The target is a Beta-lactamase-inhibitor-like PepSY-like domain-containing protein from a Bacteroidales bacterium, possibly a single domain of it, and the binder is a nanobody. All structures and binding changes here come from computer prediction, not measurement.

Target sequence: MKKLFSIILLAVCLLVGSQTSDARQLSRQDIPEFVKAFNQQLPQSVGNGMKLQKVELANGGSVFQCVFSLDPSVLGTTSGELISEFSKLSREDRKELFGAEINELRALVPIPVKILISFPDGKSFVVKTDDL

Starting nanobody: QVQLVESGGGLVQAGGSLRLSCAASRRTVYILGMAWFRQAPGKEREFVAKIFFASGATTYGDSVKGRFTISRDKGKNTVYLQMDSLKPEDTAVYYCAAMSLWPDSSLGDGGNYWGQGTQVTVSS

Predicted complex (target, then binder):
Amino acid sequence: MKKLFSIILLAVCLLVGSQTSDARQLSRQDIPEFVKAFNQQLPQSVGNGMKLQKVELANGGSVFQCVFSLDPSVLGTTSGELISEFSKLSREDRKELFGAEINELRALVPIPVKILISFPDGKSFVVKTDDL
Amino acid sequence: QVQLVESGGGLVQAGGSLRLSCAASRRTVYILGMAWFRQAPGKEREFVAKIFFASGATTYGDSVKGRFTISRDKGKNTVYLQMDSLKPEDTAVYYCAAMSLWPDSSLGDGGNYWGQGTQVTVSS
Repeated sequence: MKKLFSIILLAVCLLVGSQTSDARQLSRQDIPEFVKAFNQQLPQSVGNGMKLQKVELANGGSVFQCVFSLDPSVLGTTSGELISEFSKLSREDRKELFGAEINELRALVPIPVKILISFPDGKSFVVKTDDL
Repeated sequence: QVQLVESGGGLVQAGGSLRLSCAASRRTVYILGMAWFRQAPGKEREFVAKIFFASGATTYGDSVKGRFTISRDKGKNTVYLQMDSLKPEDTAVYYCAAMSLWPDSSLGDGGNYWGQGTQVTVSS
């Protein structure tokens, strides 16, 4: 149903399953190599003007950041209007949009996970996920 | 899947008013906002109004500014289009659309969902 994170989730699940331990999470020491290898498959369309552009280690390596792009013209709007709307999403709105898949990813990745949405005009918006 | 049901269309004399409703039901996707479009015979579809749900921000097409008002019913995913000072030129089929980040592409319109339309006829 929601394809936004399915590519990331599949890749992380396969890597965790290939580990020689009973660990249920990706090893922290393997995150940089995962990021490097996974990004070679990107960008990929995830629908409705959205692409997964990259995953990255942000904030000095302490955050697993998923970077998406969104073309506002597909929704009949502008980046400014979307950023304004995204900035006013309640916790319940953000939980409905991202909550289930972000929590699945957190179960597999041992550092905080964040979402960044970028736009063609160079603007971006970081979605708050701490409280989900 | 989102189903959109428009209502409130009909026949009205010039200078009169109508109120259209659009209800979204059977939500499996998050809806960012809703919009109204209209299409008269032989013309291209025209943007009428939109409203974003979190911010409440509204936008109107130039031909309806000051006469039409879009609003929402908080908690029901229902929007209304209040149409005042109606003119014969407002005669059209009015369509409701939902703006969604997560498309169900069965409708094929860039990830937006569309209702089936309601006829508004303004007589002189």

Numbering is sequential along each chain, and all mutations are in the binder. Of its binding loops, CDR1 sets Arg27 and Tyr30 against the target's helical Asp93–Leu97 stretch. CDR2 lies along the helix bearing target Glu81 and Glu85, while CDR3 reaches target Asn48, Leu70 and the N-terminus. This design is the current lead until a mutant improves on it.

Problem: Is predicted binding diminished by methionine 99 to tyrosine with glycine 110 to tyrosine?

Solution: Yes, diminished. In CDR3, Tyr99 only grazes target Leu75, as methionine did, while Tyr110 gains packing against target Leu75 and Gly76. These contacts do not explain the decline.

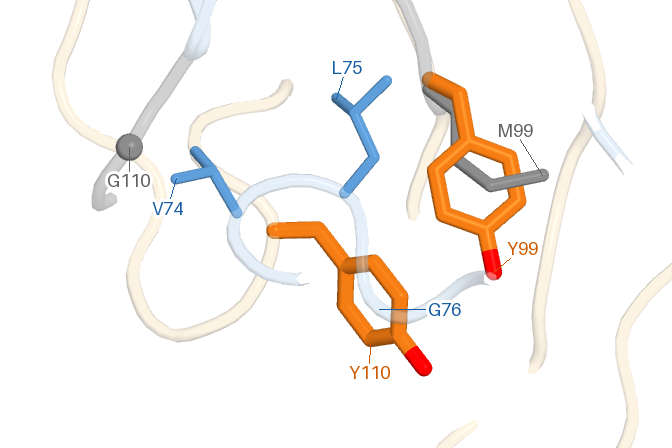
Positions 99 and 110 are overlaid near target Val74, Leu75 and Gly76, with old side chains gray, new tyrosines orange and target residues blue. Dashes in these pictures mark polar contacts in a single prediction; some don't hold up in repeat predictions, and the text doesn't count them.

Problem: Do lysine 50 to leucine and glycine 110 to isoleucine make a weaker predicted binder?

Solution: Yes, far weaker, with no reliable placement on the target. Leucine cannot reproduce Lys50's salt bridge to target Glu81 or its hydrogen bond to the target's Gly76 backbone. Bulk at 110 may also contribute.

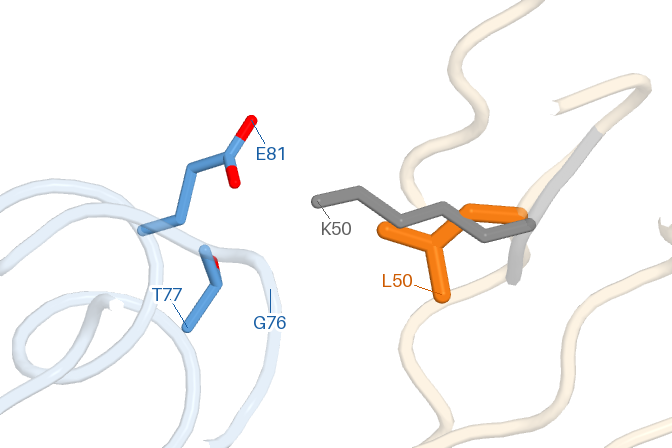
Lysine 50 to leucine is laid onto the earlier pose beside target Gly76, Thr77 and Glu81.

Problem: Rate glycine 33 to alanine, phenylalanine 53 to arginine and serine 105 to aspartate together: is the prediction helps, hurts or neutral?

Solution: Helps, and this becomes the current lead. Arg53 in CDR2 keeps the backbone hydrogen bond to target Glu85 and adds salt bridges to target Asp93 and Glu96. Positions 33 and 105 make no lasting contact before or after. A positive charge plausibly suits this acidic patch, though the mutations are not tested separately.

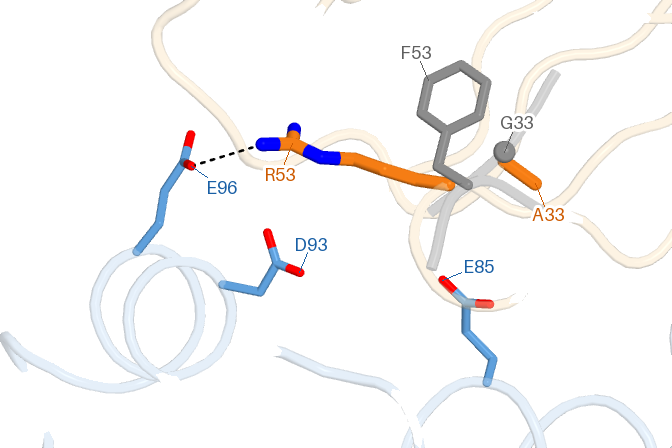
Phenylalanine 53 to arginine and glycine 33 to alanine appear with target Glu85, Asp93 and Glu96.

Problem: Is modelled binding diminished by phenylalanine 52 to aspartate, serine 100 to threonine and glycine 111 to lysine?

Solution: Yes, greatly, and no dependable pose emerges. Phe52 rests on target Glu81, Leu82 and Glu85, where aspartate would probably be repelled. The CDR3 mutations may also disturb the backbone hydrogen bond between Ser100 and target Asn48.

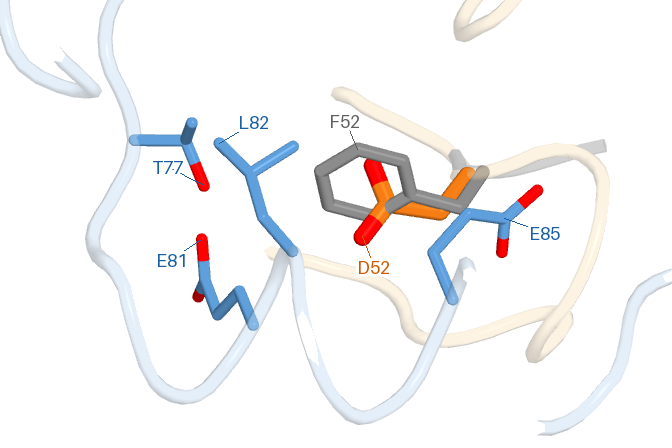
Phenylalanine 52 to aspartate is laid onto the earlier pose by target Glu81, Leu82 and Glu85.

Problem: Would phenylalanine 52 to alanine with leucine 101 to isoleucine be expected to weaken the binder?

Solution: Yes, severely, leaving its position uncertain. Alanine removes the ring lying on the target helix. Isoleucine branches closer to the backbone than Leu101 and may fit poorly among target Met50, Leu70, Leu97 and Phe98.

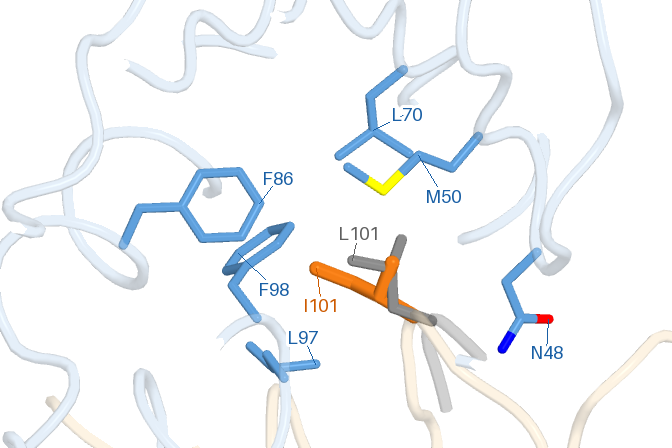
Leucine 101 to isoleucine appears among target Met50, Leu70, Leu97 and Phe98.

Problem: Rate the predicted effect of phenylalanine 52 to histidine with serine 55 to arginine: helps, hurts or neutral?

Solution: Hurts badly, with no trustworthy pose. Histidine is smaller and more polar than phenylalanine. Arginine removes the Ser55 hydroxyl that bonds to target Glu85 and may bring positive charge near target Lys88.

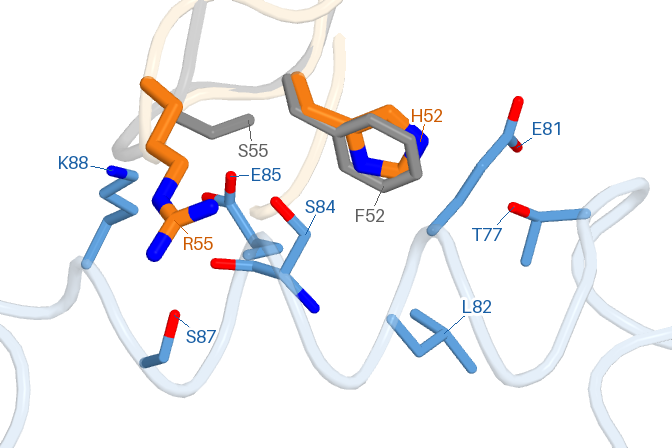
Phenylalanine 52 to histidine and serine 55 to arginine are laid onto the earlier pose by target Glu81, Glu85 and Lys88.

Problem: Is computed binding diminished by phenylalanine 52 to histidine with glycine 111 to tyrosine?

Solution: Yes, sharply, again without a settled pose. Gly111 only brushes target Asn48, though tyrosine could crowd the loop. Since Ser55 is intact this time, suspicion grows that histidine cannot replace Phe52's packing.

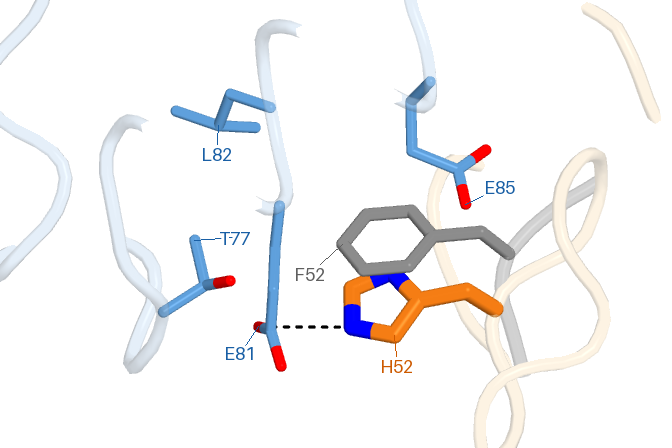
Phenylalanine 52 to histidine appears with target Thr77, Glu81, Leu82 and Glu85.

Problem: Do serine 55 to threonine and proline 103 to tyrosine make a weaker predicted binder?

Solution: Stronger, in fact, and this mutant becomes the current lead. Thr55 keeps serine's bonds to target Glu85 and extends its packing to target Ser84 and Glu85. Pro103 simply rested on target Gly47 and Asn48, whereas Tyr103 lies along the target's Ser45–Gly47 strand, hydrogen bonding to Ser45 and the backbones of Val46 and Gly47. Replacing proline frees a backbone NH, which may allow this strand pairing.

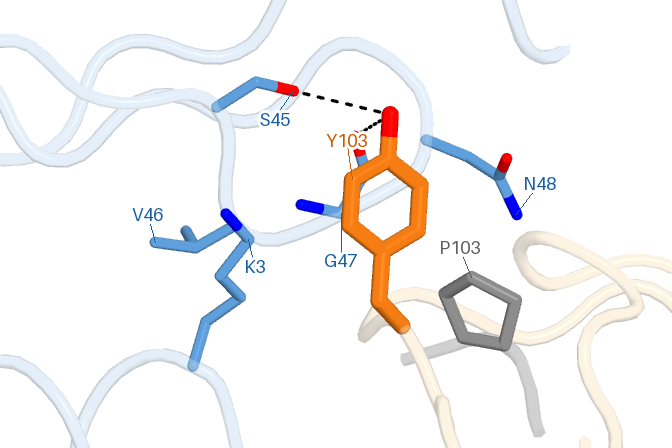
Proline 103 to tyrosine appears beside target Ser45, Val46, Gly47 and Asn48.

Problem: Rate threonine 59 to histidine with methionine 99 to glutamate: is it predicted to help, hurt or be neutral?

Solution: It helps, and becomes the current lead. Thr59 hardly reaches target Glu81, but the longer histidine hydrogen bonds to it and packs against it and target Thr77. That probably outweighs Glu99's looser contact with target Leu75 and the loss of Arg53's salt bridge to target Asp93.

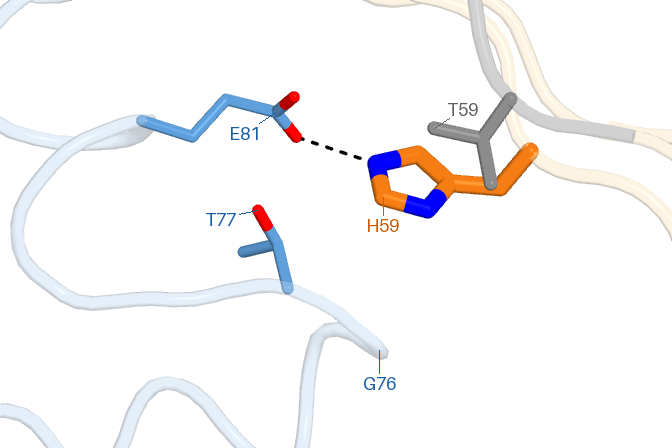
Threonine 59 to histidine appears with target Gly76, Thr77 and Glu81.

Problem: Is predicted binding diminished by alanine 54 to threonine, alanine 57 to arginine and tyrosine 103 to aspartate?

Solution: Yes, greatly. Thr54 adds a hydrogen bond to target Glu85, Arg57 packs on target Glu81 as alanine did, and Asp103 forms a salt bridge with target Lys3. However, position 103 loses target Ser45 and its bond to target Gly47, and Leu101 leaves target Phe98. The new polar contacts apparently cannot compensate.

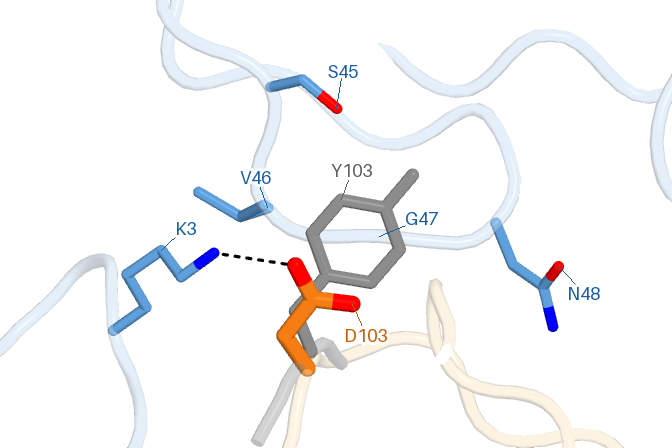
Tyrosine 103 to aspartate appears with target Lys3, Ser45, Val46 and Gly47.

Problem: Would arginine 53 to asparagine with threonine 55 to serine give a weaker modelled binder?

Solution: Yes, much weaker. Both positions keep their hydrogen bonds to target Glu85, but Ser55 loses threonine's packing against target Ser84 and Lys88, and Leu101 slips off target Phe98. Losing positive charge near an acidic surface may also matter.

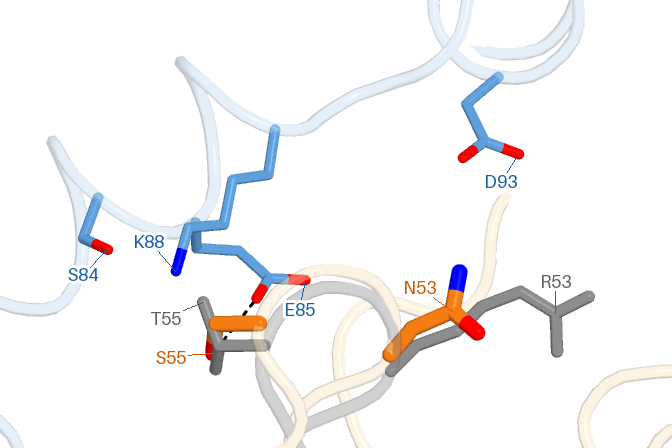
Threonine 55 to serine and arginine 53 to asparagine appear with target Ser84, Glu85, Lys88 and Asp93.

Problem: Rate histidine 59 to leucine with leucine 101 to valine: is the prediction helps, hurts or neutral?

Solution: Hurts badly. Leu59 gives up target Thr77 and the hydrogen bond to target Glu81. The shorter Val101 picks up target Leu75 but loses target Leu97, Phe98 and the backbone bond to Asn48, so both loops seem less well anchored.

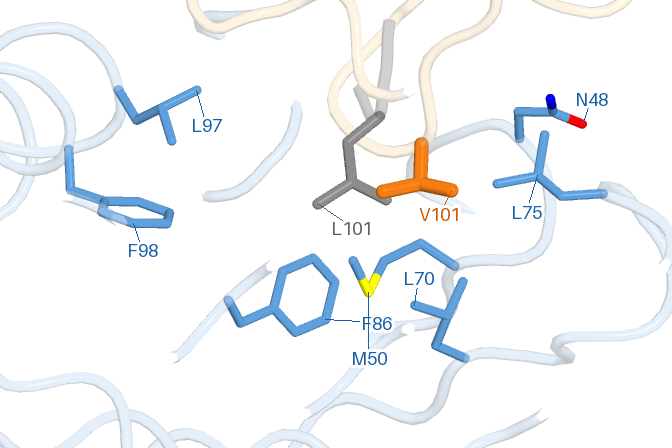
Leucine 101 to valine appears among target Asn48, Leu75, Leu97 and Phe98.

Problem: Is computed binding diminished by threonine 55 to lysine with tyrosine 103 to tryptophan?

Solution: Yes, severely, and the binder shifts. Lys55 loses threonine's hold on the helix around target Glu85, while Trp103 leaves the strand for target Met1. Either larger side chain may be too bulky for the previous fit.

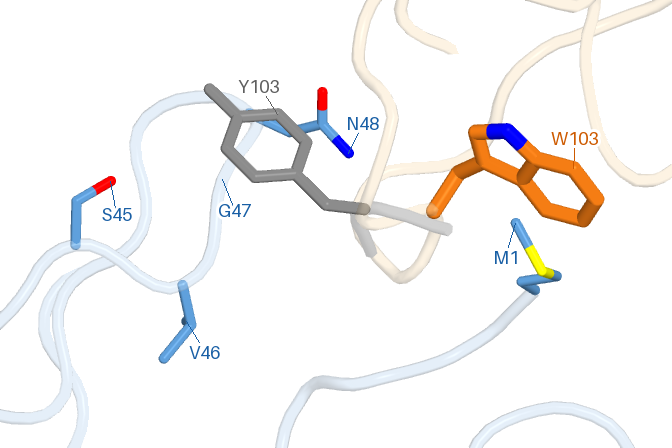
Tyrosine 103 to tryptophan appears with target Met1, Ser45, Val46 and Gly47.

Problem: Do phenylalanine 52 to threonine and tyrosine 103 to isoleucine make a weaker predicted binder?

Solution: Yes, far weaker, with no credible placement. Phe52 lies against target Thr77 and Glu85, and Tyr103 along the target strand. Smaller, branched side chains probably cannot cover these surfaces as the rings do.

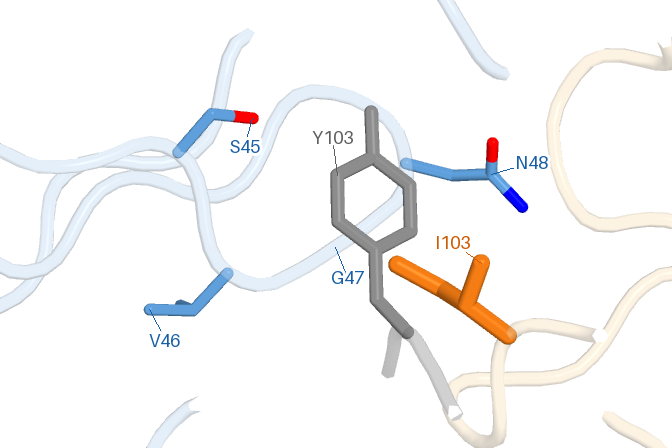
Tyrosine 103 to isoleucine is laid onto the earlier pose beside target Ser45, Val46 and Gly47.

Problem: Rate the predicted effect of arginine 53 to leucine, glutamate 99 to methionine and aspartate 105 to serine: helps, hurts or neutral?

Solution: Hurts considerably. Met99 regains packing on target Leu75, but Leu53 loses the backbone bond to target Glu85. Ser105 retains only part of the hydrogen bonding that Asp105 makes to target Met1 in the current lead, and Arg27 loses its salt bridge to target Glu96. Together these losses may loosen the interface.

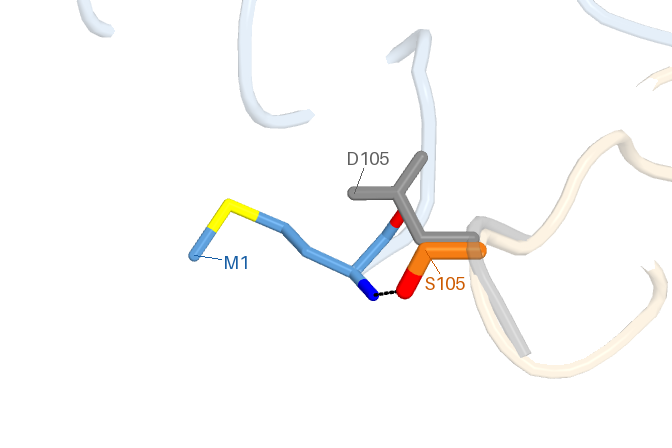
Aspartate 105 to serine appears beside target Met1.

Problem: Is modelled binding diminished by leucine 101 to valine with aspartate 105 to threonine?

Solution: Yes, diminished. Val101 keeps its backbone bond to target Asn48 but loses target Leu70, Phe86 and Phe98, again suggesting that valine underfills this hydrophobic site. Thr105 merely skims target Met1, without aspartate's hydrogen bonds.

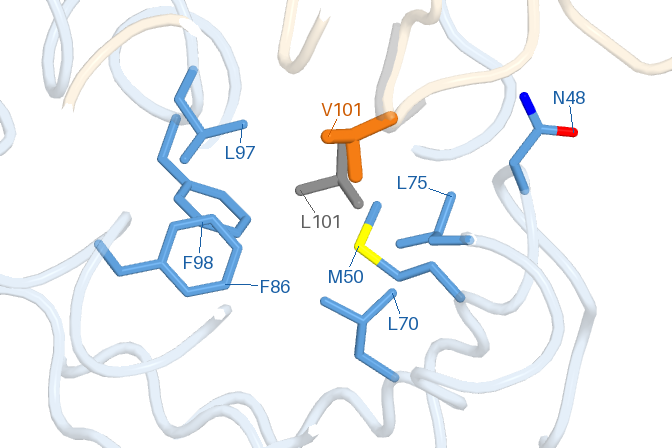
Leucine 101 to valine appears among target Asn48, Leu70, Phe86 and Phe98.

Problem: Would histidine 59 to threonine, aspartate 105 to serine and asparagine 112 to tyrosine be expected to weaken the binder?

Solution: Yes, greatly. None of the new residues holds a lasting contact. His59's hold on target Thr77 and Glu81 and Asp105's bonds to target Met1 disappear, which probably matters more than Asn112's faint contact with target Asn48.

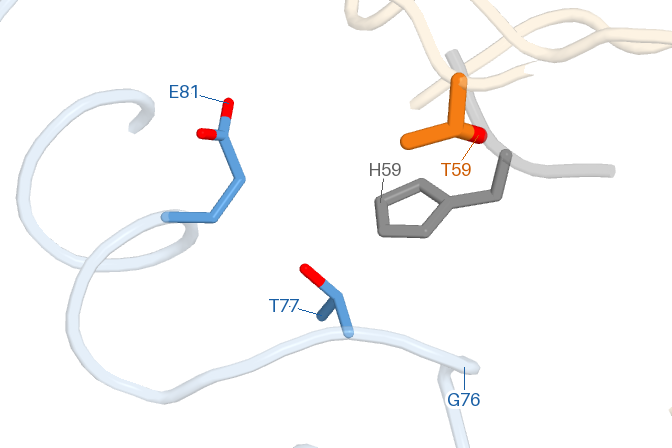
Histidine 59 to threonine appears with target Gly76, Thr77 and Glu81.

The best design overall is the current lead, carrying Ala33, Arg53, Thr55, His59, Glu99, Tyr103 and Asp105. It is predicted to bind far better than the start, with a confidently modelled interface.

Final nanobody: QVQLVESGGGLVQAGGSLRLSCAASRRTVYILAMAWFRQAPGKEREFVAKIFRATGATHYGDSVKGRFTISRDKGKNTVYLQMDSLKPEDTAVYYCAAESLWYDDSLGDGGNYWGQGTQVTVSS

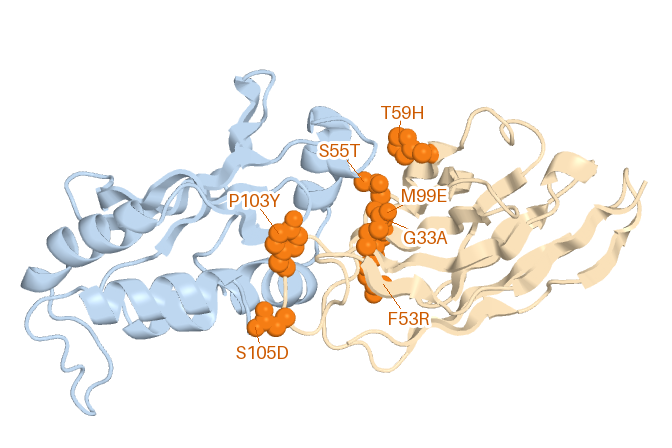
The final complex shows the target in pale blue, the binder in pale orange and the side chains changed from the start as orange spheres.

Because the mutations come in groups, preferences at single positions remain inferences. Along the target's Glu81–Lys88 helix, the predictions favor a large nonpolar ring at binder position 52, a small hydroxyl-bearing threonine at 55 and a histidine at 59 that reaches target Glu81. Near the acidic target residues Glu85, Asp93 and Glu96, they favor arginine at 53, although its salt bridges do not persist, with Arg27 and Tyr30 supplying the CDR1 contacts.

In CDR3, the predictions favor leucine at 101 to fill the site lined by target Met50, Leu70, Phe86, Leu97 and Phe98, with Trp102 packing alongside. Tyrosine at 103 suits the target's Ser45–Gly47 strand, and aspartate at 105 its N-terminus. They disfavor mutants that replace Phe52, strip the charge from Lys50 or Arg53, put long basic side chains at 55, put valine or isoleucine at 101, or add bulk at Gly110 or Gly111.